How does a small binder hold on to a surface where oily side chains sit among charged ones? The target here was a nucleotidyltransferase domain-containing protein from Chloroflexota. Its site combined aromatic rings and acidic groups along a helix with a neighbouring strand and loop, so a binder had to cover nonpolar surface while accommodating the charges around it.

Target sequence: MQKRRTQLEAKFGRAWQVAEQGAALLKSEFGAERVAVFGSLLAPNLFHHRSDVDLAVWGLPEDDYFRAVGRLQSLDGQISVDLVVVEMASPRLQKKIAHEGKLL

Starting nanobody (VHH): QVQLQESGGGLVEAGGSLRLSCLGSGLFSRFSERGWFRQAPGKEREFVASILTKTGKKNYADSVKGRFTISRDNAKNTVYLQMSSLKPEDTAVYYCAGHVRDRPTVWGQGTQVTVSS

Co-folded model of the target and the binder:
Amino acid sequence: MQKRRTQLEAKFGRAWQVAEQGAALLKSEFGAERVAVFGSLLAPNLFHHRSDVDLAVWGLPEDDYFRAVGRLQSLDGQISVDLVVVEMASPRLQKKIAHEGKLL
Amino acid sequence: QVQLQESGGGLVEAGGSLRLSCLGSGLFSRFSERGWFRQAPGKEREFVASILTKTGKKNYADSVKGRFTISRDNAKNTVYLQMSSLKPEDTAVYYCAGHVRDRPTVWGQGTQVTVSS
């Protein structure tokens, strides 16, 4: 019980490091205007061993999407990163990110 | 549900050529971008090539530029990666990928490419 909780807490910490590294990378290498985290990283009680890092980005050029995904996937072999380009997202998802997201 | 299936991997000599195929099933018109990634043993997954659905614009990683060509056949719902001048460093599992807006990247199961010297 304590061992499982400690392992999940360690993974949560690594996921936050990946989120912060990903935001810096998107801004510096791809010229992104803003980056936010959303989803289970903001709700520790919903975070589990299969949870992804959810990043939202503003100002990522359309034709850089998969190149950016590739760089994000290279940050940690055990932490998957999902990337949403906010300008291209549905209005419902845009509202969710605006209400629930944390700018990095 | 959208699924991607790679084929065309195998063993090839350095300097050789190989063509990978990625067959899509499901709602392919929903992809905004399709592409290829690869993962060598002990390394992280890296971008190789992509093609935008709307404009047809192609993008390549620097390490493959001039040697690899991405293309598509809309009638067959297939994306190709033509690899030439292959090097041992190109040895990896190659993954087909598709992006659908508001959704995580869709990944194929991967196909092994092994380049012998």

Residues are numbered sequentially along each chain, not by an antibody scheme. All structures and effects on binding here are a model's predictions, plausible guesses that were never measured.

At the start, the binder's E33, F37, F47, S50, A97, H99 and T105 surrounded the target's F66. The binder's CDR2 faced target D63, and its CDR3 reached target D82 and the stretch from M88 to L93. Every edit below was made in the binder and compared with the reference, the best design up to that point.

The edit G35->M, in CDR1, was predicted to make the nanobody bind far worse. G35 had only grazed the target's F66, and with methionine there the model could not place the binder confidently. Glycine has no side chain, so a bulky replacement may have taken up space that F66 or the binder's own fold needed.

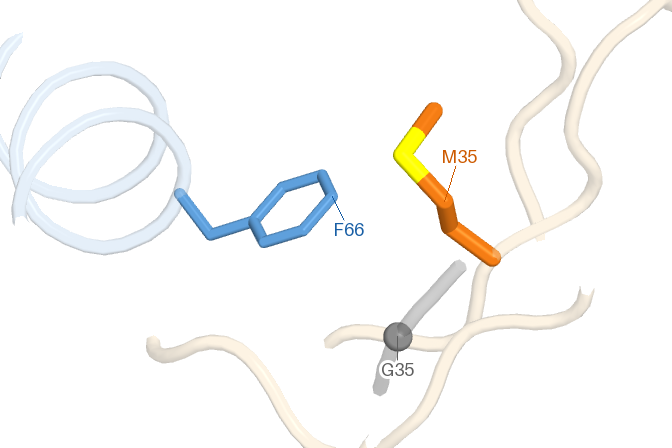
G35->M beside target F66, with the old side chain in gray, the new one in orange and target residues in blue. These views use one predicted model apiece and draw its polar contacts as dashes; a bond that most other predictions lack is treated as absent in the text.

In a word, the prediction for R101->Q in CDR3 was better. Arginine had rested against the target's M88 and hydrogen-bonded to its backbone. Glutamine kept the hydrogen bond and gave up that packing, which suggests that a shorter, neutral donor was enough here. This variant became the reference.

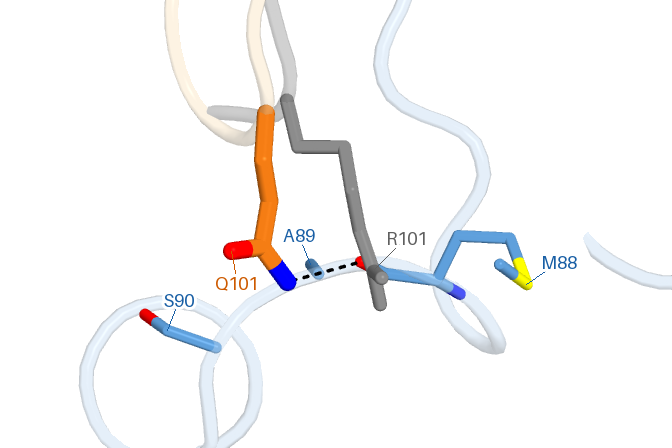
R101->Q with target M88, A89 and S90.

With L52->M in CDR2, modelled binding held steady. Leucine had lain against the target's D63, whereas methionine lay against E62. One nonpolar contact with an acidic residue had apparently been traded for a similar one, and the reference stood.

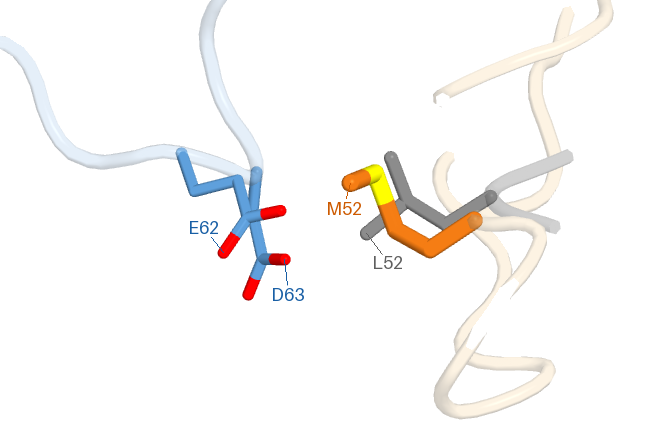
L52->M with target E62 and D63.

Together, E33->D in CDR1 and D102->E in CDR3 left predicted binding about the same. D33 still touched the target's F66 but put a negative charge near its E62. E102 preserved the hydrogen bonds to the side chain and backbone of target S90, while the binder's Q101 lost its bond to M88. Both edits may have been harmless, or their effects may have cancelled; neither was kept.

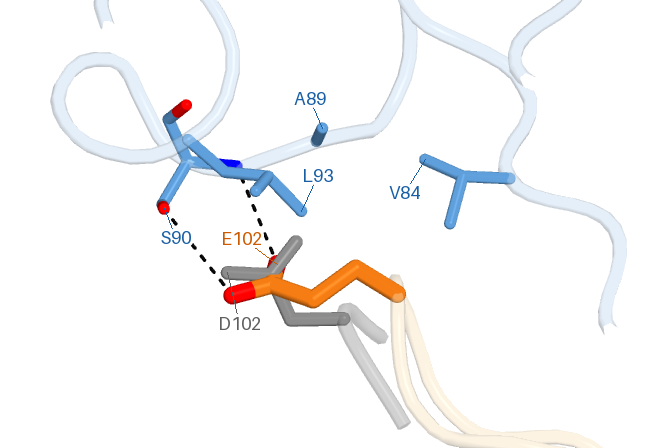
D102->E with target V84, A89, S90 and L93.

For L52->I combined with D102->R, the forecast was far worse. Isoleucine met the target's D63 as leucine had. Arginine, however, lost the hydrogen bonds to target S90 and the contact with L93, and the binder's H99 no longer bonded to Y65. A carboxylate accepts hydrogen bonds whereas arginine donates them, making position 102 the likelier cause, although the pair did not isolate it.

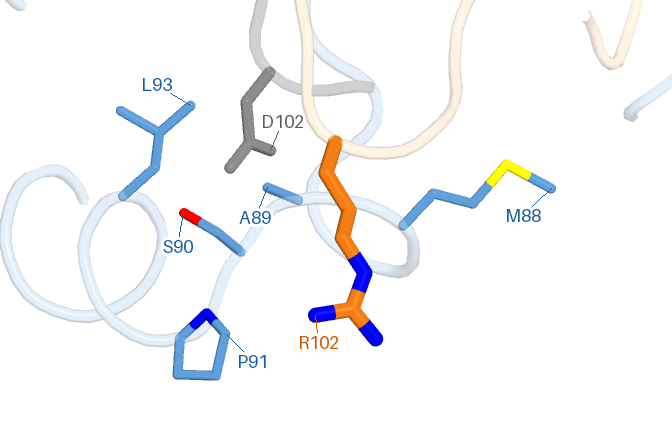
D102->R with target M88, A89, S90, P91 and L93.

Introducing P104->D and T105->K in CDR3 gave much looser binding in the model. K105 formed a salt bridge with the target's D82 but left F66, which threonine had touched. D104 gained hydrogen bonds to target Y65 and L83, yet sat close to the like charge of D82, and H99 lost its bond to Y65. The new polar contacts seemingly could not make up for the disturbance.

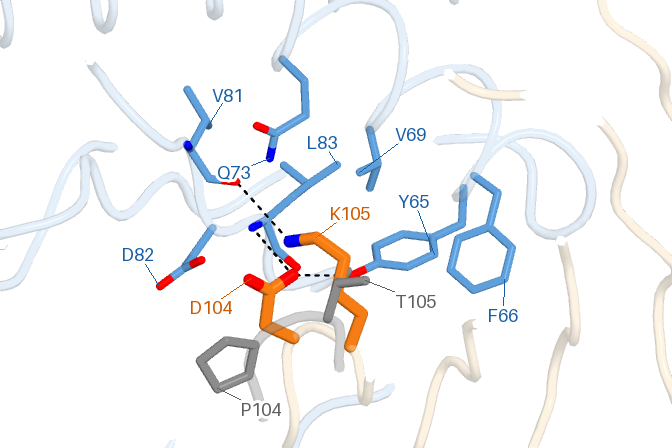
P104->D and T105->K with target Y65, F66, V69, Q73, V81, D82 and L83.

N59->R in CDR2, paired with A97->E in CDR3, was expected to make the nanobody bind far worse. N59 had hydrogen-bonded to the backbone of target D63, and A97 had sat against F66. The variant had no reliable docked arrangement. Forcing a larger, charged group against an aromatic ring could explain this, but the arginine may also have contributed.

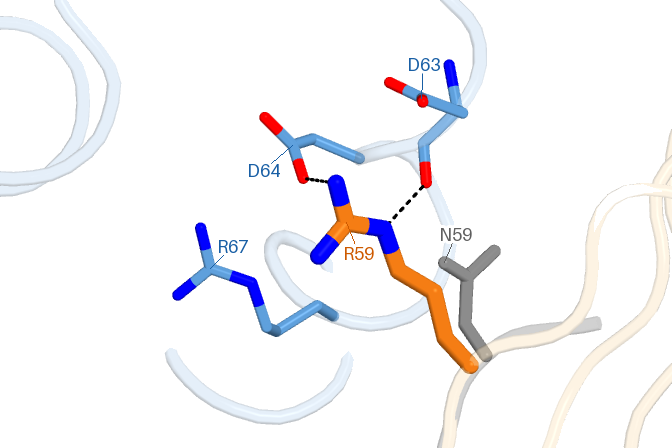
N59->R with target D63, D64 and R67.

The computed verdict on P104->L alone was worse. Leucine touched the target's D82 just as proline had, while a backbone hydrogen bond from binder Y60 to target R67 disappeared. Proline restricts the backbone, so its value may have lain in shaping CDR3, which would also fit the result with aspartate there.

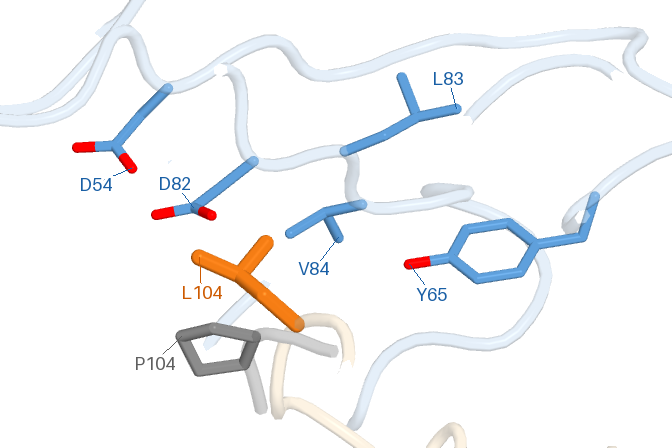
P104->L with target D54, Y65, D82, L83 and V84.

With S50->P in CDR2, predicted binding fell sharply. Proline still met the target's F66, but the interface shifted: binder T105 left F66 for a hydrogen bond to Y65, the Y60 bond was lost, and binder E44 gained a salt bridge to R71. Proline lacks a backbone NH and may have distorted the strand supporting this face of the nanobody.

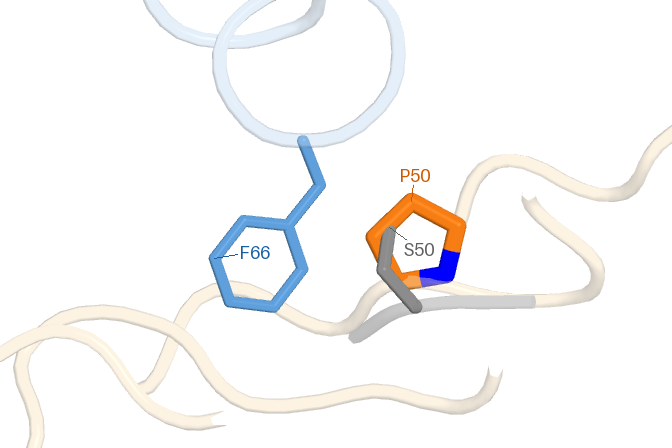
S50->P beside target F66.

The milder S50->T was also predicted to bind worse, though less severely. Threonine retained the contact with target F66, and the Y60 bond to R67 again vanished. Its extra methyl group may have crowded a tight space beside the ring.

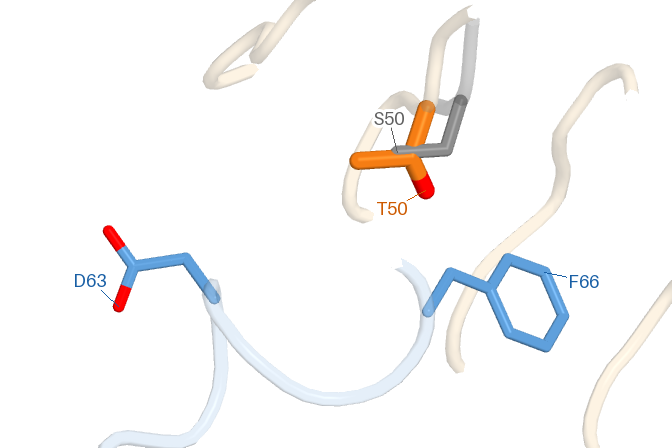
S50->T with target D63 and F66.

For E33->V, the model's one-word summary was better. Both side chains touched the target's F66, but valine offered it a nonpolar surface and removed a negative charge from the vicinity of E62, a plausible reason for the gain. Binder N59 added a hydrogen bond to target D64. The Y60 bond was lost here too, so that loss alone was a poor explanation for the earlier declines. V33 joined Q101 in the reference.

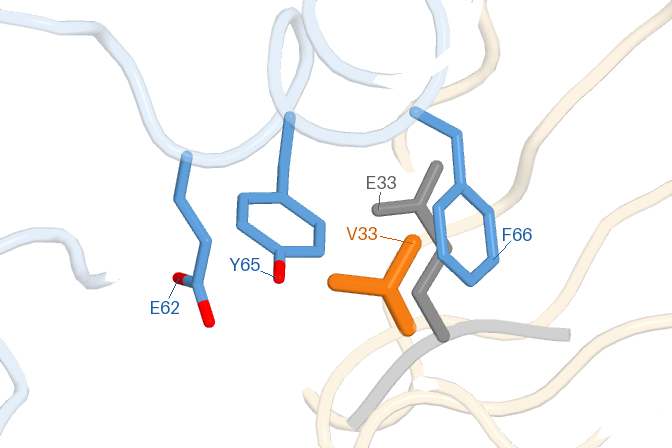
E33->V with target E62, Y65 and F66.

Introducing S50->L loosened modelled binding. Leucine reached the target's D63 as well as F66, so touching more of the target did not itself help. As with threonine, the side chain was probably too large for the space.

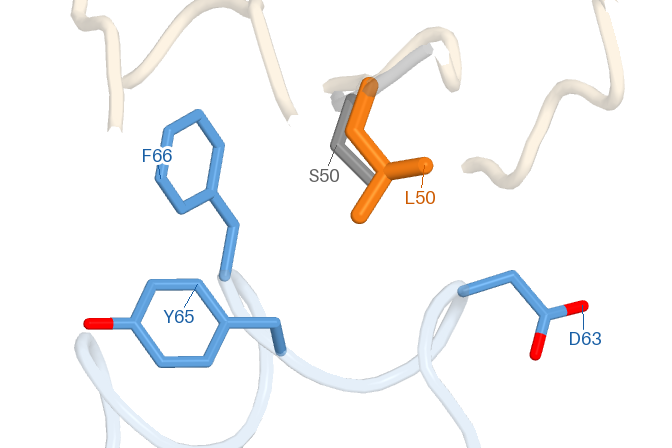
S50->L with target D63, Y65 and F66.

S32->L in CDR1, together with L52->V, was predicted to make the nanobody bind better. Serine had scarcely reached the target's E62, whereas leucine settled against M88, a good nonpolar partner. V52 maintained the contacts with target E62 and D63 that L52 made in the reference. In the framework, F37 gained contact with target G70 and E44 a hydrogen bond to S74. The M88 contact was an appealing explanation, but neither edit was tested alone, and both were carried forward.

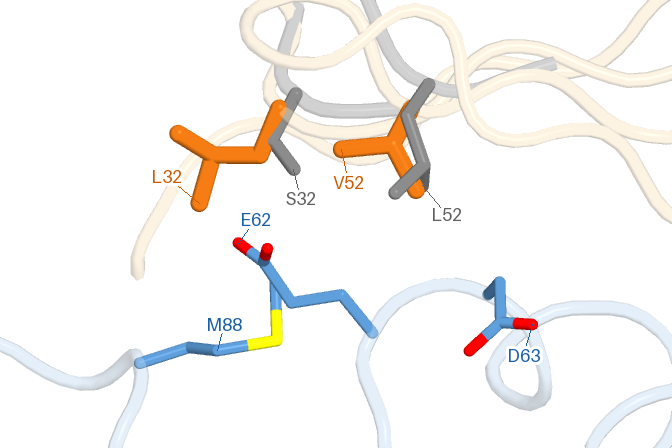
S32->L and L52->V with target E62, D63 and M88.

S50->A came out neutral in the prediction. Alanine touched the target's F66 as serine had, and binder N59 gained some packing against D63. The serine hydroxyl therefore seemed dispensable, although the reference retained it.

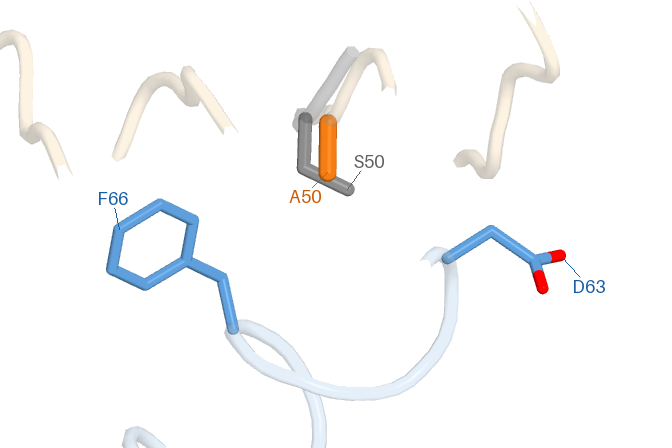
S50->A with target D63 and F66.

With S50->G, computed binding was again steady. Glycine made no lasting contact with the target, while binder V33 picked up one with Y65. Taken together, the edits at position 50 suggested that leaving room for F66 mattered more than touching it. Serine stayed.

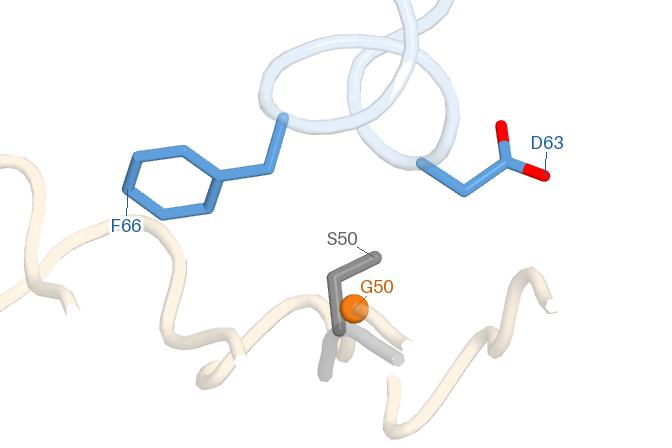
S50->G with target D63 and F66.

V33->I made no appreciable difference to expected binding. Isoleucine extended beyond the target's F66 to Y65 and M88, but binder H99 lost its contact with F66. The larger side chain may simply have redistributed the packing, and valine remained.

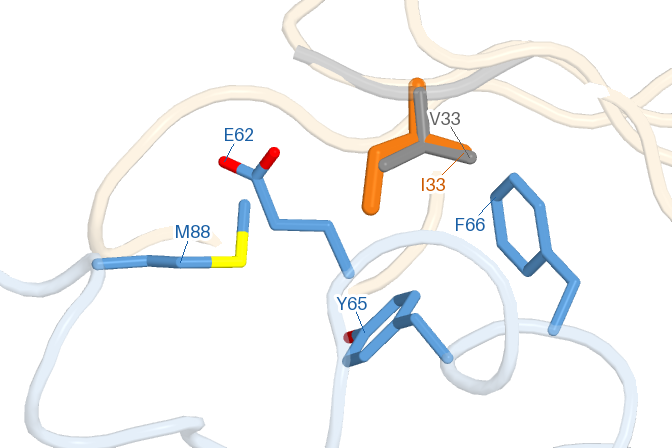
V33->I with target E62, Y65, F66 and M88.

The predicted effect of K57->L in CDR2 was neutral. Lysine had lain against the target's D63 and formed a salt bridge with it, while leucine hardly reached it. Salt bridges exposed to water often contribute little, which may have been the case here. The reference was unchanged.

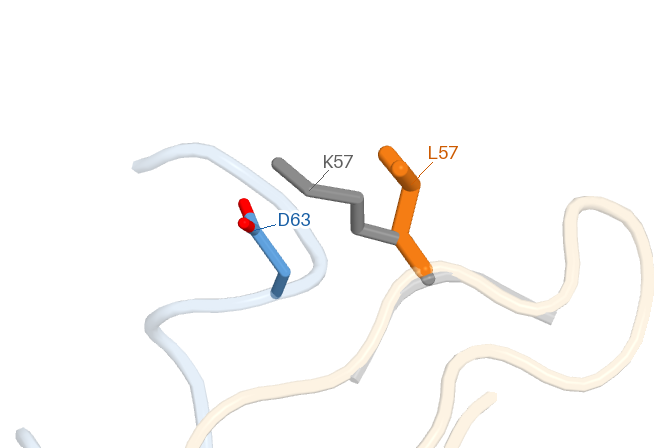
K57->L beside target D63.

Introducing G35->T with Q101->N gave far weaker predicted binding, and the model found no convincing placement for the binder. The shorter asparagine might not have reproduced glutamine's hydrogen bond to the backbone of target M88 or its packing against A89 and S90. The resemblance to G35->M pointed toward crowding at position 35, although the two edits could not be separated.

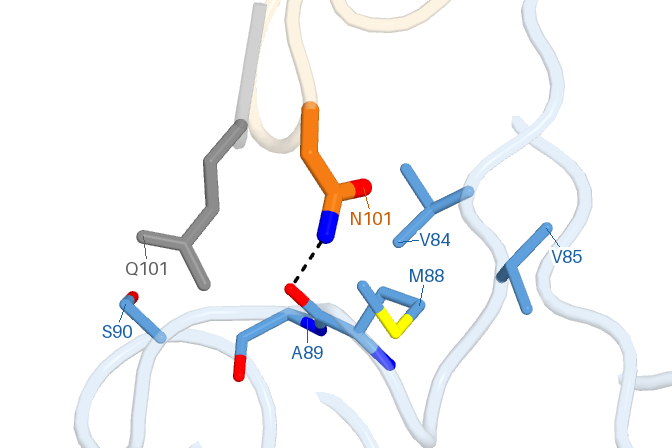
Q101->N with target V84, V85, M88, A89 and S90.

The best design overall carried S32->L, E33->V, L52->V and R101->Q. It was predicted to bind far better than the starting nanobody, and its interface was modelled with confidence.

Final sequence: QVQLQESGGGLVEAGGSLRLSCLGSGLFSRFLVRGWFRQAPGKEREFVASIVTKTGKKNYADSVKGRFTISRDNAKNTVYLQMSSLKPEDTAVYYCAGHVQDRPTVWGQGTQVTVSS

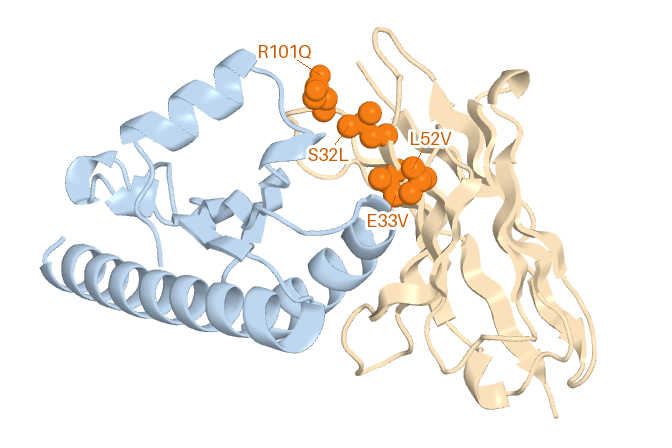
The whole final complex, with the target in pale blue, the binder in pale orange and the side chains that differ from the start as orange spheres.

The predictions favored, above all, a roomy and largely nonpolar pocket for the target's F66. In the binder, that meant valine or isoleucine at 33, glycine at 35, and serine, alanine or glycine at 50, with F37, F47, A97, H99 and T105 completing the lining. Nonpolar residues at 32 and 52 faced target M88 and the E62 and D63 pair, with leucine and valine supported only in combination.

Around this core, the favored designs had a neutral glutamine at binder position 101 bonding to the backbone of target M88, an acidic residue at 102 bonding to S90, H99 bonding to Y65, and proline at 104 beside D82. The salt bridge from binder K57 appeared optional. The predictions argued against adding bulk at 35 or 50, putting proline at 50, or replacing P104. With less certainty, because those edits came in pairs, they also discouraged new charges at 59, 97 and 105 and a positive charge at 102.